A proline, the one residue whose side chain loops back onto its own backbone, begins a helix on the surface of this target, the DbpA RNA binding domain-containing protein from an unclassified Oleiphilus. Around it lie a flanking arginine and several glycines, which leave the backbone unusually exposed.

The target sequence, possibly one domain of the protein: AKGDYPQADWVSIEVSGGKRDKVRPGDLLGALTAKGGLDGSDVGKIRIVPNASFVAVKADLARKALNMLNEGNIKGRKFRARKLK

The starting design, a 92-residue minibinder: MSPRERLRNAYNALRAVFEAGEASEDGGKVDKDALNAAINAFENATEAFSEEVRRITRAYLDYMKNATGVSPSDLIDILDTLYDTIQDIINR

This is the structural model for those sequences.
Amino acid sequence: AKGDYPQADWVSIEVSGGKRDKVRPGDLLGALTAKGGLDGSDVGKIRIVPNASFVAVKADLARKALNMLNEGNIKGRKFRARKLK
Amino acid sequence: MSPRERLRNAYNALRAVFEAGEASEDGGKVDKDALNAAINAFENATEAFSEEVRRITRAYLDYMKNATGVSPSDLIDILDTLYDTIQDIINR
Repeated sequence: AKGDYPQADWVSIEVSGGKRDKVRPGDLLGALTAKGGLDGSDVGKIRIVPNASFVAVKADLARKALNMLNEGNIKGRKFRARKLK
Repeated sequence: MSPRERLRNAYNALRAVFEAGEASEDGGKVDKDALNAAINAFENATEAFSEEVRRITRAYLDYMKNATGVSPSDLIDILDTLYDTIQDIINR
């Protein structure tokens, strides 16, 4: 099936910026898919709350996703990303 | 029609697909055939621009085409972010 889920579980990554920081779902997608990063198809559901954001990525790409989010800028600012269980 | 006008038209068309999904009785489901057609048009519209624009476009459109469980409202936000990003690059 298209979207055969998997073999690869999804993990959630928490980012320390949210709506109060004017973070949009596309900003997170842009950071994750920057040059050398993930493909758009490797990124799942994104949720933005006032003080934090959460983004699903394929589990086998979690380390890469963390590197992209921690090394990159979101809205010209640095936020911290960490994997959730 | 200029490349920028083609891009604006493609953006409006894709946005309309998501808006129709947002309004649907199926609780926000997007018409997949309409989505694929609008994505192709958007991709074609970016061919006139830099490699940076084309790479960024493919990443965002790939997400939109393959995302499951993402609401049309969230897809609109992502599309608007893509369009803004492209405009920023083009206007450098």

All structures and outcomes here come from prediction, and none has been measured.

The binder meets the target with its third and fourth helices. On helix 3, R55, A59 and Y60 face the target stretch from G26 to K35, while D62, Y63 and N66 cover the target's G40 to G44. On helix 4, I78 rests on the target's P25 and T81 on its G26. Every mutation is made in the binder, and each variant is built on the running best and compared with it.

Could T81Q give the binder a tighter hold on the target?

Result: No, a far looser hold is predicted. T81 on helix 4 lies against the target's G26, and with glutamine the binder has no reliable placement. A glycine lets a partner come very close, so a compact side chain probably fits better than a long, flexible one.

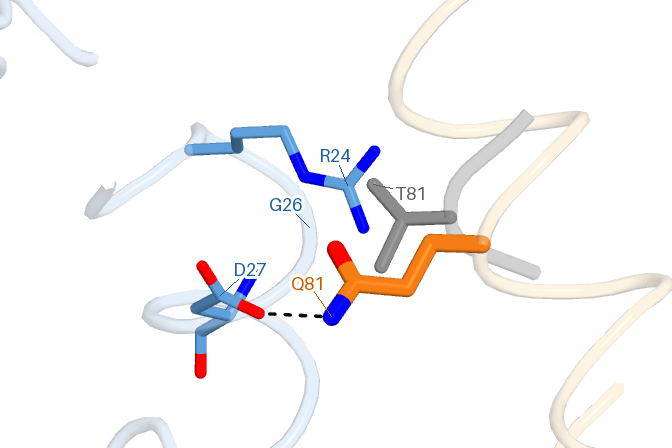
T81Q near R24, G26 and D27, with the old side chain gray, the new one orange and the target's residues blue. Each close-up shows one of several predicted models, with close polar atoms joined by dashes; some don't hold up in repeat predictions, and the text doesn't count them.

Is the variant with Y60F, Y63T and T81Y predicted to improve on the running best?

Result: No, it is a large step backward. On helix 3, Y60 hydrogen-bonds to the backbone of target G26, while Y63 bonds to that of G44 and covers L29, G40 and V43. The variant removes both tyrosine hydroxyls and adds bulk at 81. No trustworthy complex emerges, and the blame cannot be divided.

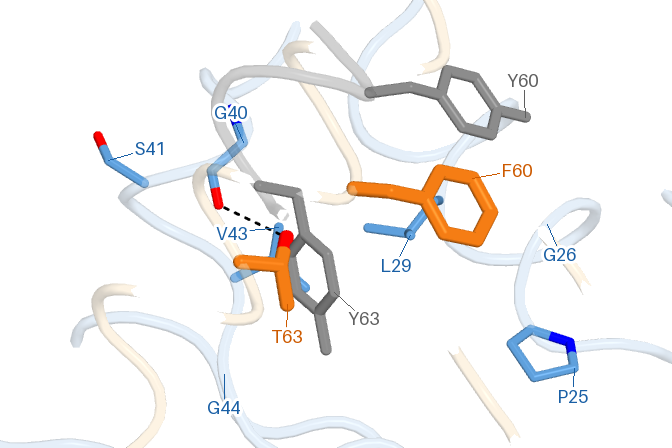
Y63T and Y60F, with target residues including G26, L29, V43 and G44.

Does the variant carrying R55K, N66D and D77Y hold on more tightly?

Result: Seemingly not; its modelled grip loosens sharply. R55 hydrogen-bonds to the backbone of target T33 and leans on K35, N66 touches S41, and D77 on helix 4 grazes P25. The variant's position is too uncertain to read new contacts. Losing arginine's reach may matter, but so may either other mutation.

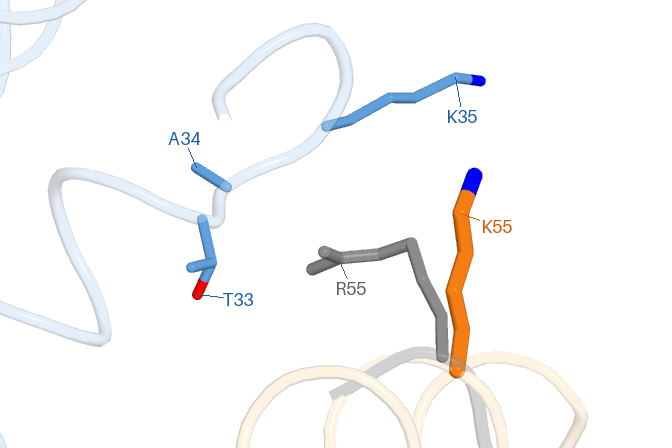
R55K beside the target's T33, A34 and K35.

Which tag suits the variant with R55M, A59K and I78V: better, worse or tie?

Result: Tie, by prediction. M55 gives up the arginine's contacts, but K59, one helical turn along, keeps alanine's contact with target T33 and adds a hydrogen bond to its backbone. V78 still rests on P25. The lysine plausibly takes over the arginine's job as a donor. The starting design remains the running best.

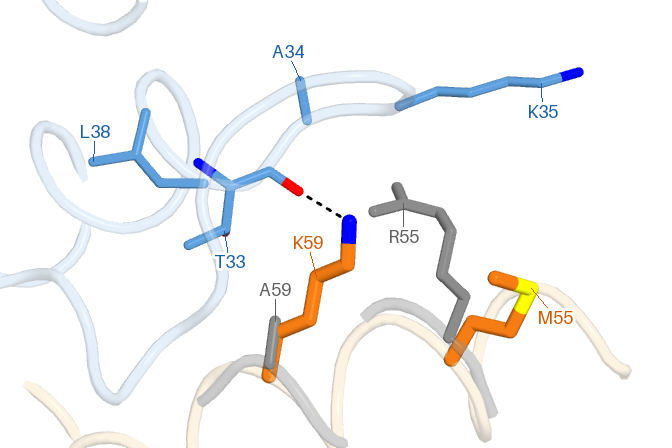
A59K and R55M near the target's T33, A34, K35 and L38.

In which direction does I78M push predicted binding?

Result: Steeply downward. I78 sits against the ring of target P25, and with methionine the binder finds no dependable position. Both are hydrophobic, so shape is the likely issue: isoleucine and valine branch right next to the backbone, whereas methionine is unbranched and flexible.

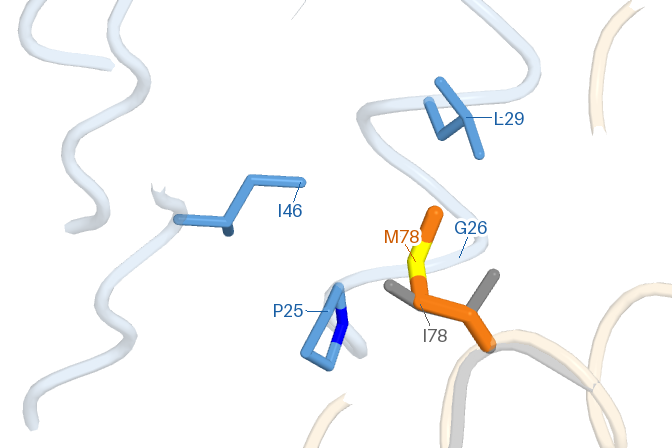
I78M, laid onto the earlier design's pose, near the target's P25, G26, L29 and I46.

Could R55D, D62G and I78V together tighten the hold?

Result: No, the computed hold is looser, and the docking is uncertain. Aspartate at 55 cannot donate the hydrogen bond to target T33, and glycine at 62 removes a side chain lying on G40 while tending to weaken a helix. These seem likelier causes than I78V, which has already appeared in a tie.

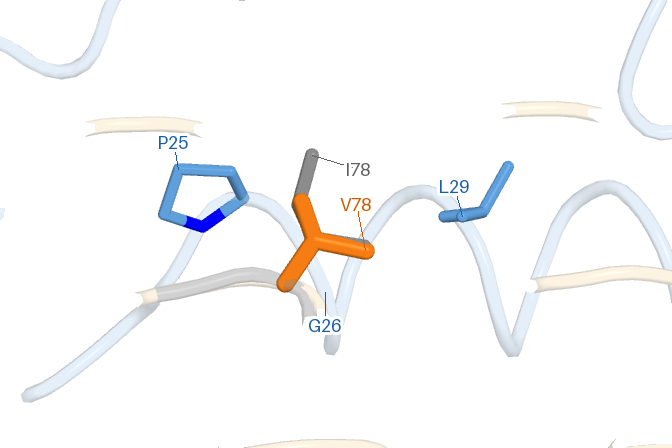
I78V beside the target's P25, G26 and L29.

Should we expect Y63S, T68S and D74N to improve on the running best?

Result: No, the prediction is a long step backward, with no credible complex. T68 is in a loop with no lasting target contact, and D74 on helix 4 only brushes target I46. Suspicion therefore falls on Y63S, since serine can neither cover L29 and V43 as the ring does nor reach as far toward G44.

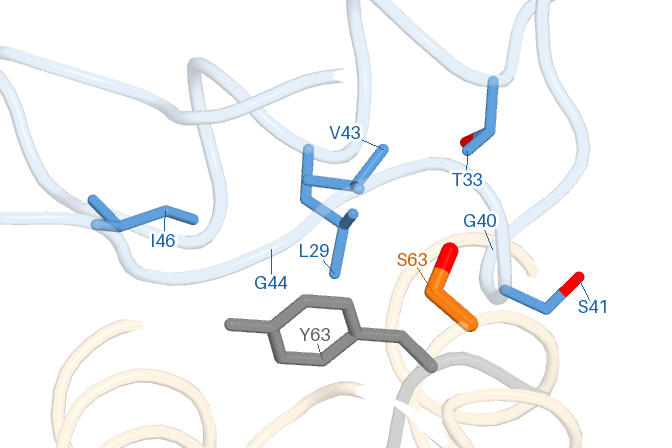
Y63S among target residues including L29, G40, V43 and G44.

Does the D62S variant grip the target more tightly?

Result: Seemingly yes, in the model. D62 on helix 3 merely rests on target G40. Serine keeps that contact and adds hydrogen bonds to D39 and the backbone of S41. An acid close to another acid has become a small hydroxyl that can donate to it, which probably explains the gain. D62S is carried forward into the new running best.

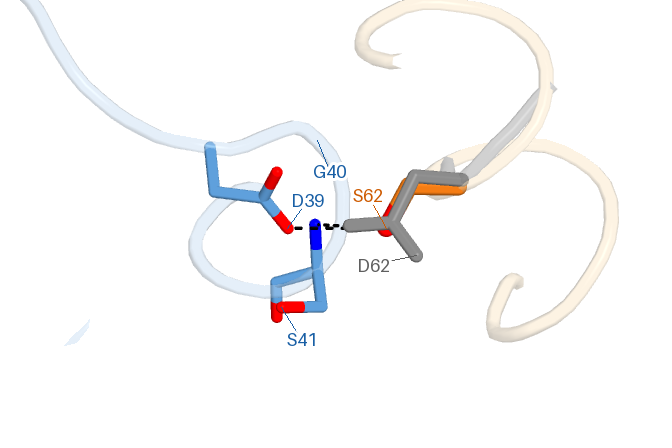
D62S with the target's D39, G40 and S41.

Is the D88E variant better, worse or a tie?

Result: A predicted tie. Position 88 lies late in helix 4, where neither acid makes lasting contact with the target, and the charge is unchanged. The mutation is not kept.

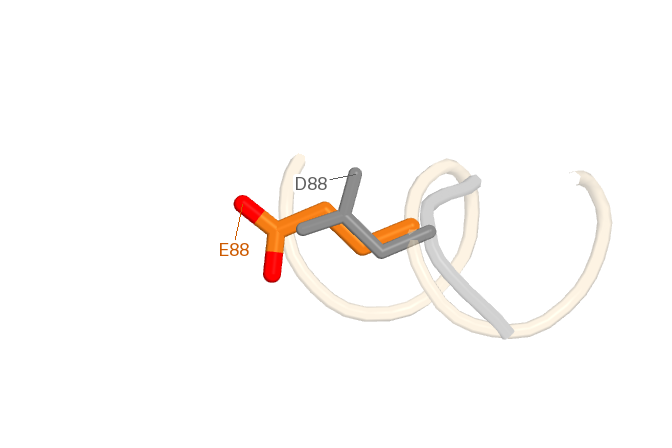
D88E, with no target residue close enough to be drawn.

Which way does Y60E move binding?

Result: Far downward, as computed. In the running best, Y60 lies on target L29 and G30 and hydrogen-bonds to the backbones of G26 and G30. With glutamate, no convincing arrangement remains. A negative charge is probably a poor partner for a leucine and exposed carbonyl oxygens.

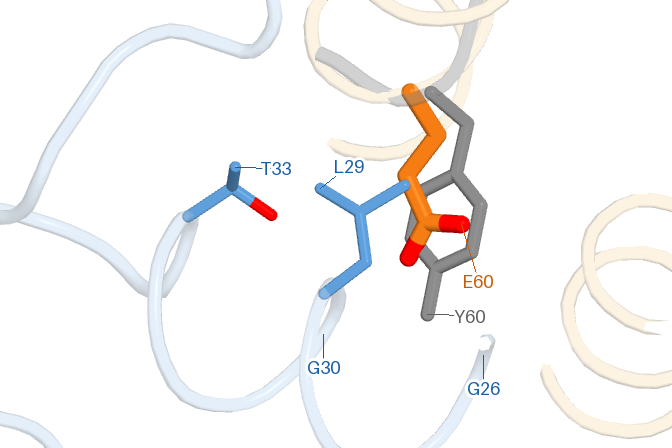
Y60E facing the target's G26, L29, G30 and T33.

Could R55K, Y60R and D74F secure a tighter hold?

Result: No, a much looser one is expected. K55 loses the contacts with target T33 and K35, and R60 keeps only L29. Helix 4 gains contacts, with F74 on P25 and I46, D77 on P25 and I78 on L29, while N66 leaves S41. Added packing on helix 4 apparently fails to offset the losses along helix 3.

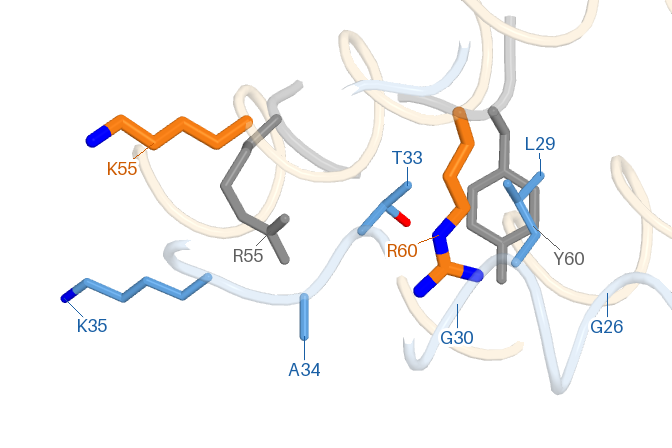
Y60R and R55K near target residues including L29, G30, T33 and K35.

Would R55Q, A59L and S62L be an improvement on the running best?

Result: No, they are predicted to be a major setback. Q55 loses hold of the target, and although L59 touches T33, its side chain cannot replace the hydrogen bond. L62 only skims D39, G40 and S41, forfeiting serine's bonds. Binder Y60 also shifts its packing from G30 to G26, and N66 leaves S41. The lost polar contacts are a plausible cause.

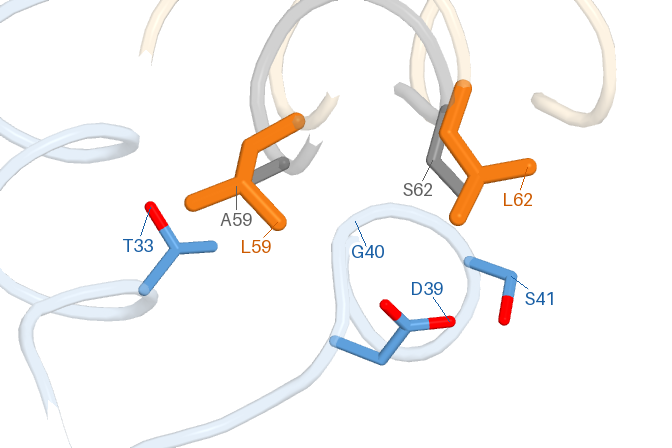
S62L and A59L beside the target's T33, D39, G40 and S41.

Does the variant with D74T, T81I and D84Y cling more firmly?

Result: Seemingly not; its predicted grip weakens. All three lie on helix 4. T74 trades a slight touch on target I46 for packing on P25, I81 reaches R24 as well as G26, and I78 gains L29. Y84 loses aspartate's faint contact with R24. Removing acids near that arginine may hurt, but the contacts give no clear explanation.

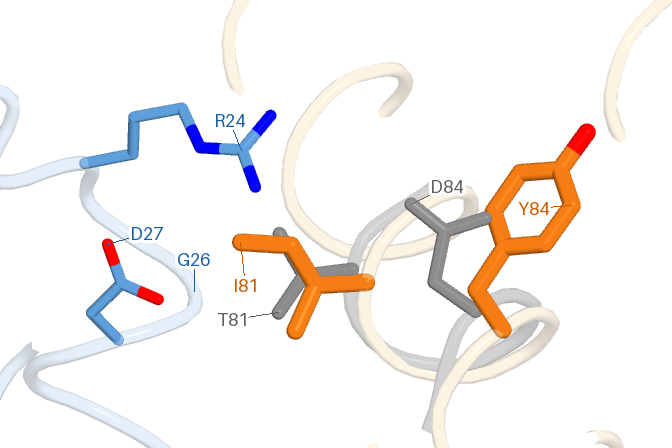
T81I and D84Y near the target's R24, G26 and D27.

Better, worse or tie: where does the variant with N9D, Y60R and D88E fall?

Result: Better, by prediction. Positions 9, on helix 1, and 88 make no lasting target contact. R60 gives up tyrosine's hydrogen bonds and touches only target L29, but the binder engages elsewhere: A59 forms a backbone-to-backbone hydrogen bond with G40, and D77 meets R24 and bonds to the backbone of G26. The binder may have settled differently. Y60R also appeared in a much poorer variant, which lacked R55, so it cannot take sole credit. All three mutations join the running best.

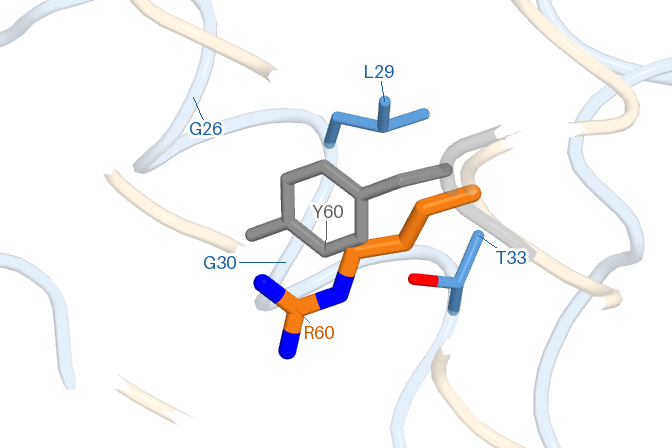
Y60R with the target's G26, L29, G30 and T33.

In which direction does N44A send binding?

Result: Nowhere; the prediction stays about where it was. Binder position 44 is on helix 2, and neither asparagine nor alanine engages the target there. The running best is unchanged.

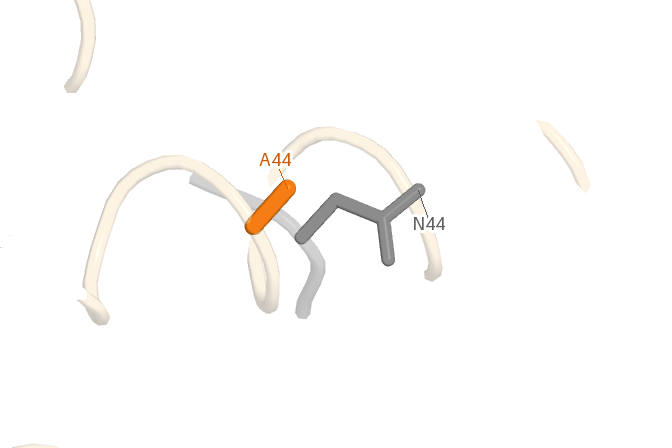
N44A, with no target residue near enough to appear.

Could R15K, R55N and R60F strengthen the hold?

Result: No, the modelled hold slackens. Position 15 on helix 1 stays clear of the target. F60 covers target G26, L29 and G30, and binder D84 gains a salt bridge with R24. However, N55 loses T33 and K35, A59 loses its bond to G40, and S62 loses G40 and S41. Those losses seem to outweigh the broader packing.

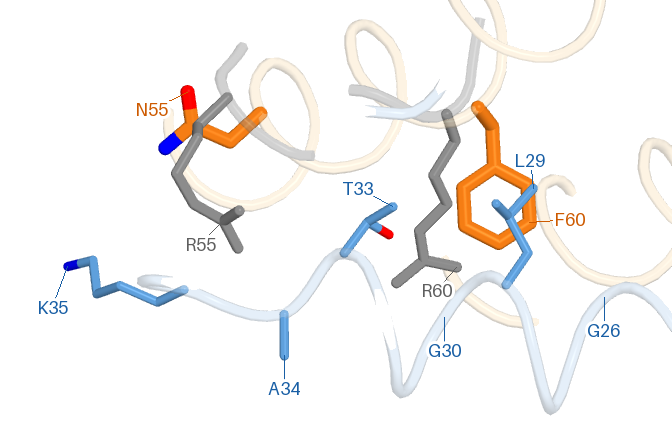
R60F and R55N near target residues including G26, L29, G30 and T33.

Is the variant with G21A, M64F and T68R expected to beat the running best?

Result: Yes, it is a predicted improvement. None of these positions, in helix 1, helix 3 and a loop respectively, makes lasting target contact before or after, and A59 even loses its packing on target T33. The contacts do not explain the gain. Alanine favors a helix more than glycine does, so a steadier binder is one possibility. All three are carried forward.

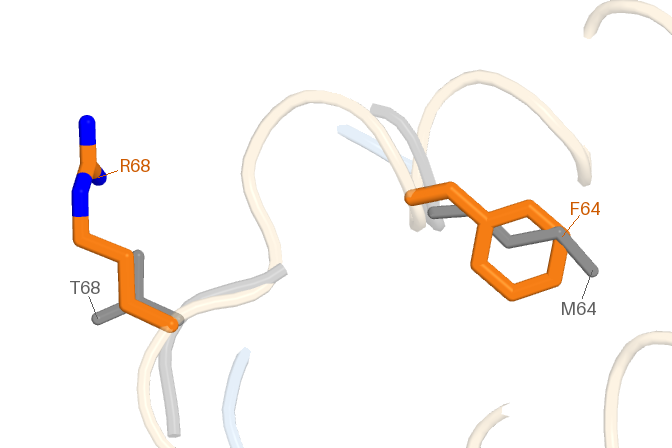
T68R and M64F, with no target residue within drawing range.

Does the I78L variant hold the target more tightly?

Result: Seemingly not; its computed grip loosens greatly. I78 now touches target P25, G26 and L29, and leucine keeps P25 and L29 but loses G26. The two residues are isomers, so, as with methionine, the missing branch beside the backbone is the likely reason.

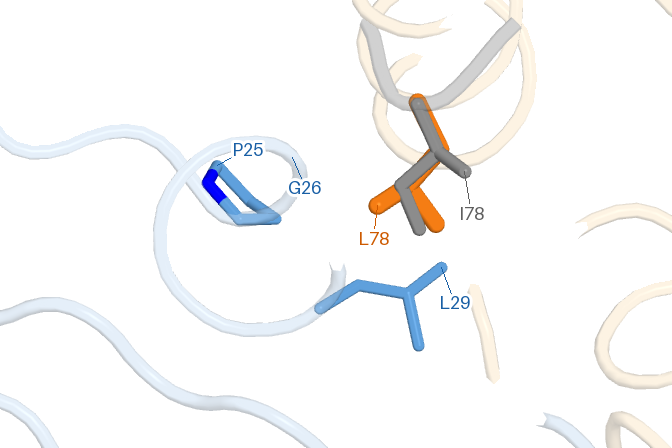
I78L against the target's P25, G26 and L29.

The best design overall carries N9D, G21A, Y60R, D62S, M64F, T68R and D88E. It is predicted to bind far better than the start, with a confidently modelled interface.

Its sequence: MSPRERLRDAYNALRAVFEAAEASEDGGKVDKDALNAAINAFENATEAFSEEVRRITRARLSYFKNARGVSPSDLIDILDTLYDTIQEIINR

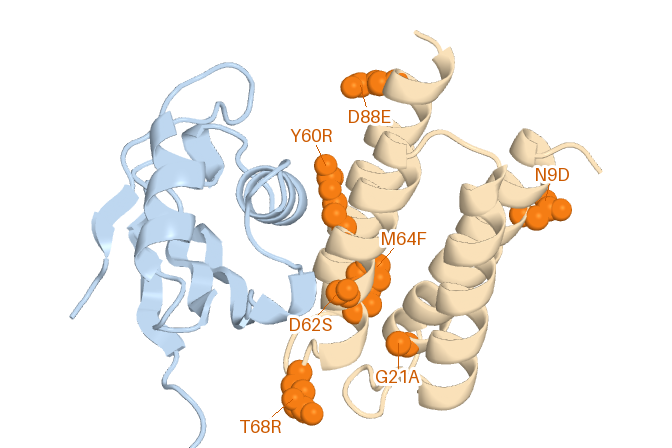
The final complex, with the target pale blue, the binder pale orange and the side chains that differ from the start as orange spheres.

The predictions favor a binder that fits closely against this target's glycines and hydrogen-bonds to its exposed backbone. On helix 3, they favor arginine at 55 to reach target T33, though lysine at 59 may substitute. Position 62 does best with a small hydroxyl for D39, and the backbone at 59 bonds to G40. Tyrosine at 63 covers L29 and V43 and bonds to G44, although it was never changed alone. Position 60 can be tyrosine or, in the right company, arginine.

On helix 4, the predictions favor isoleucine at 78 against P25, G26 and L29, and compact threonine at 81 over G26. In the final model, D77 forms a salt bridge with target R24 and D74 rests on P25. They argue against glutamate at 60, an acid or leucine at 62, a small residue at 63, methionine or leucine at 78, a larger side chain at 81, and giving up R55 without another donor for T33.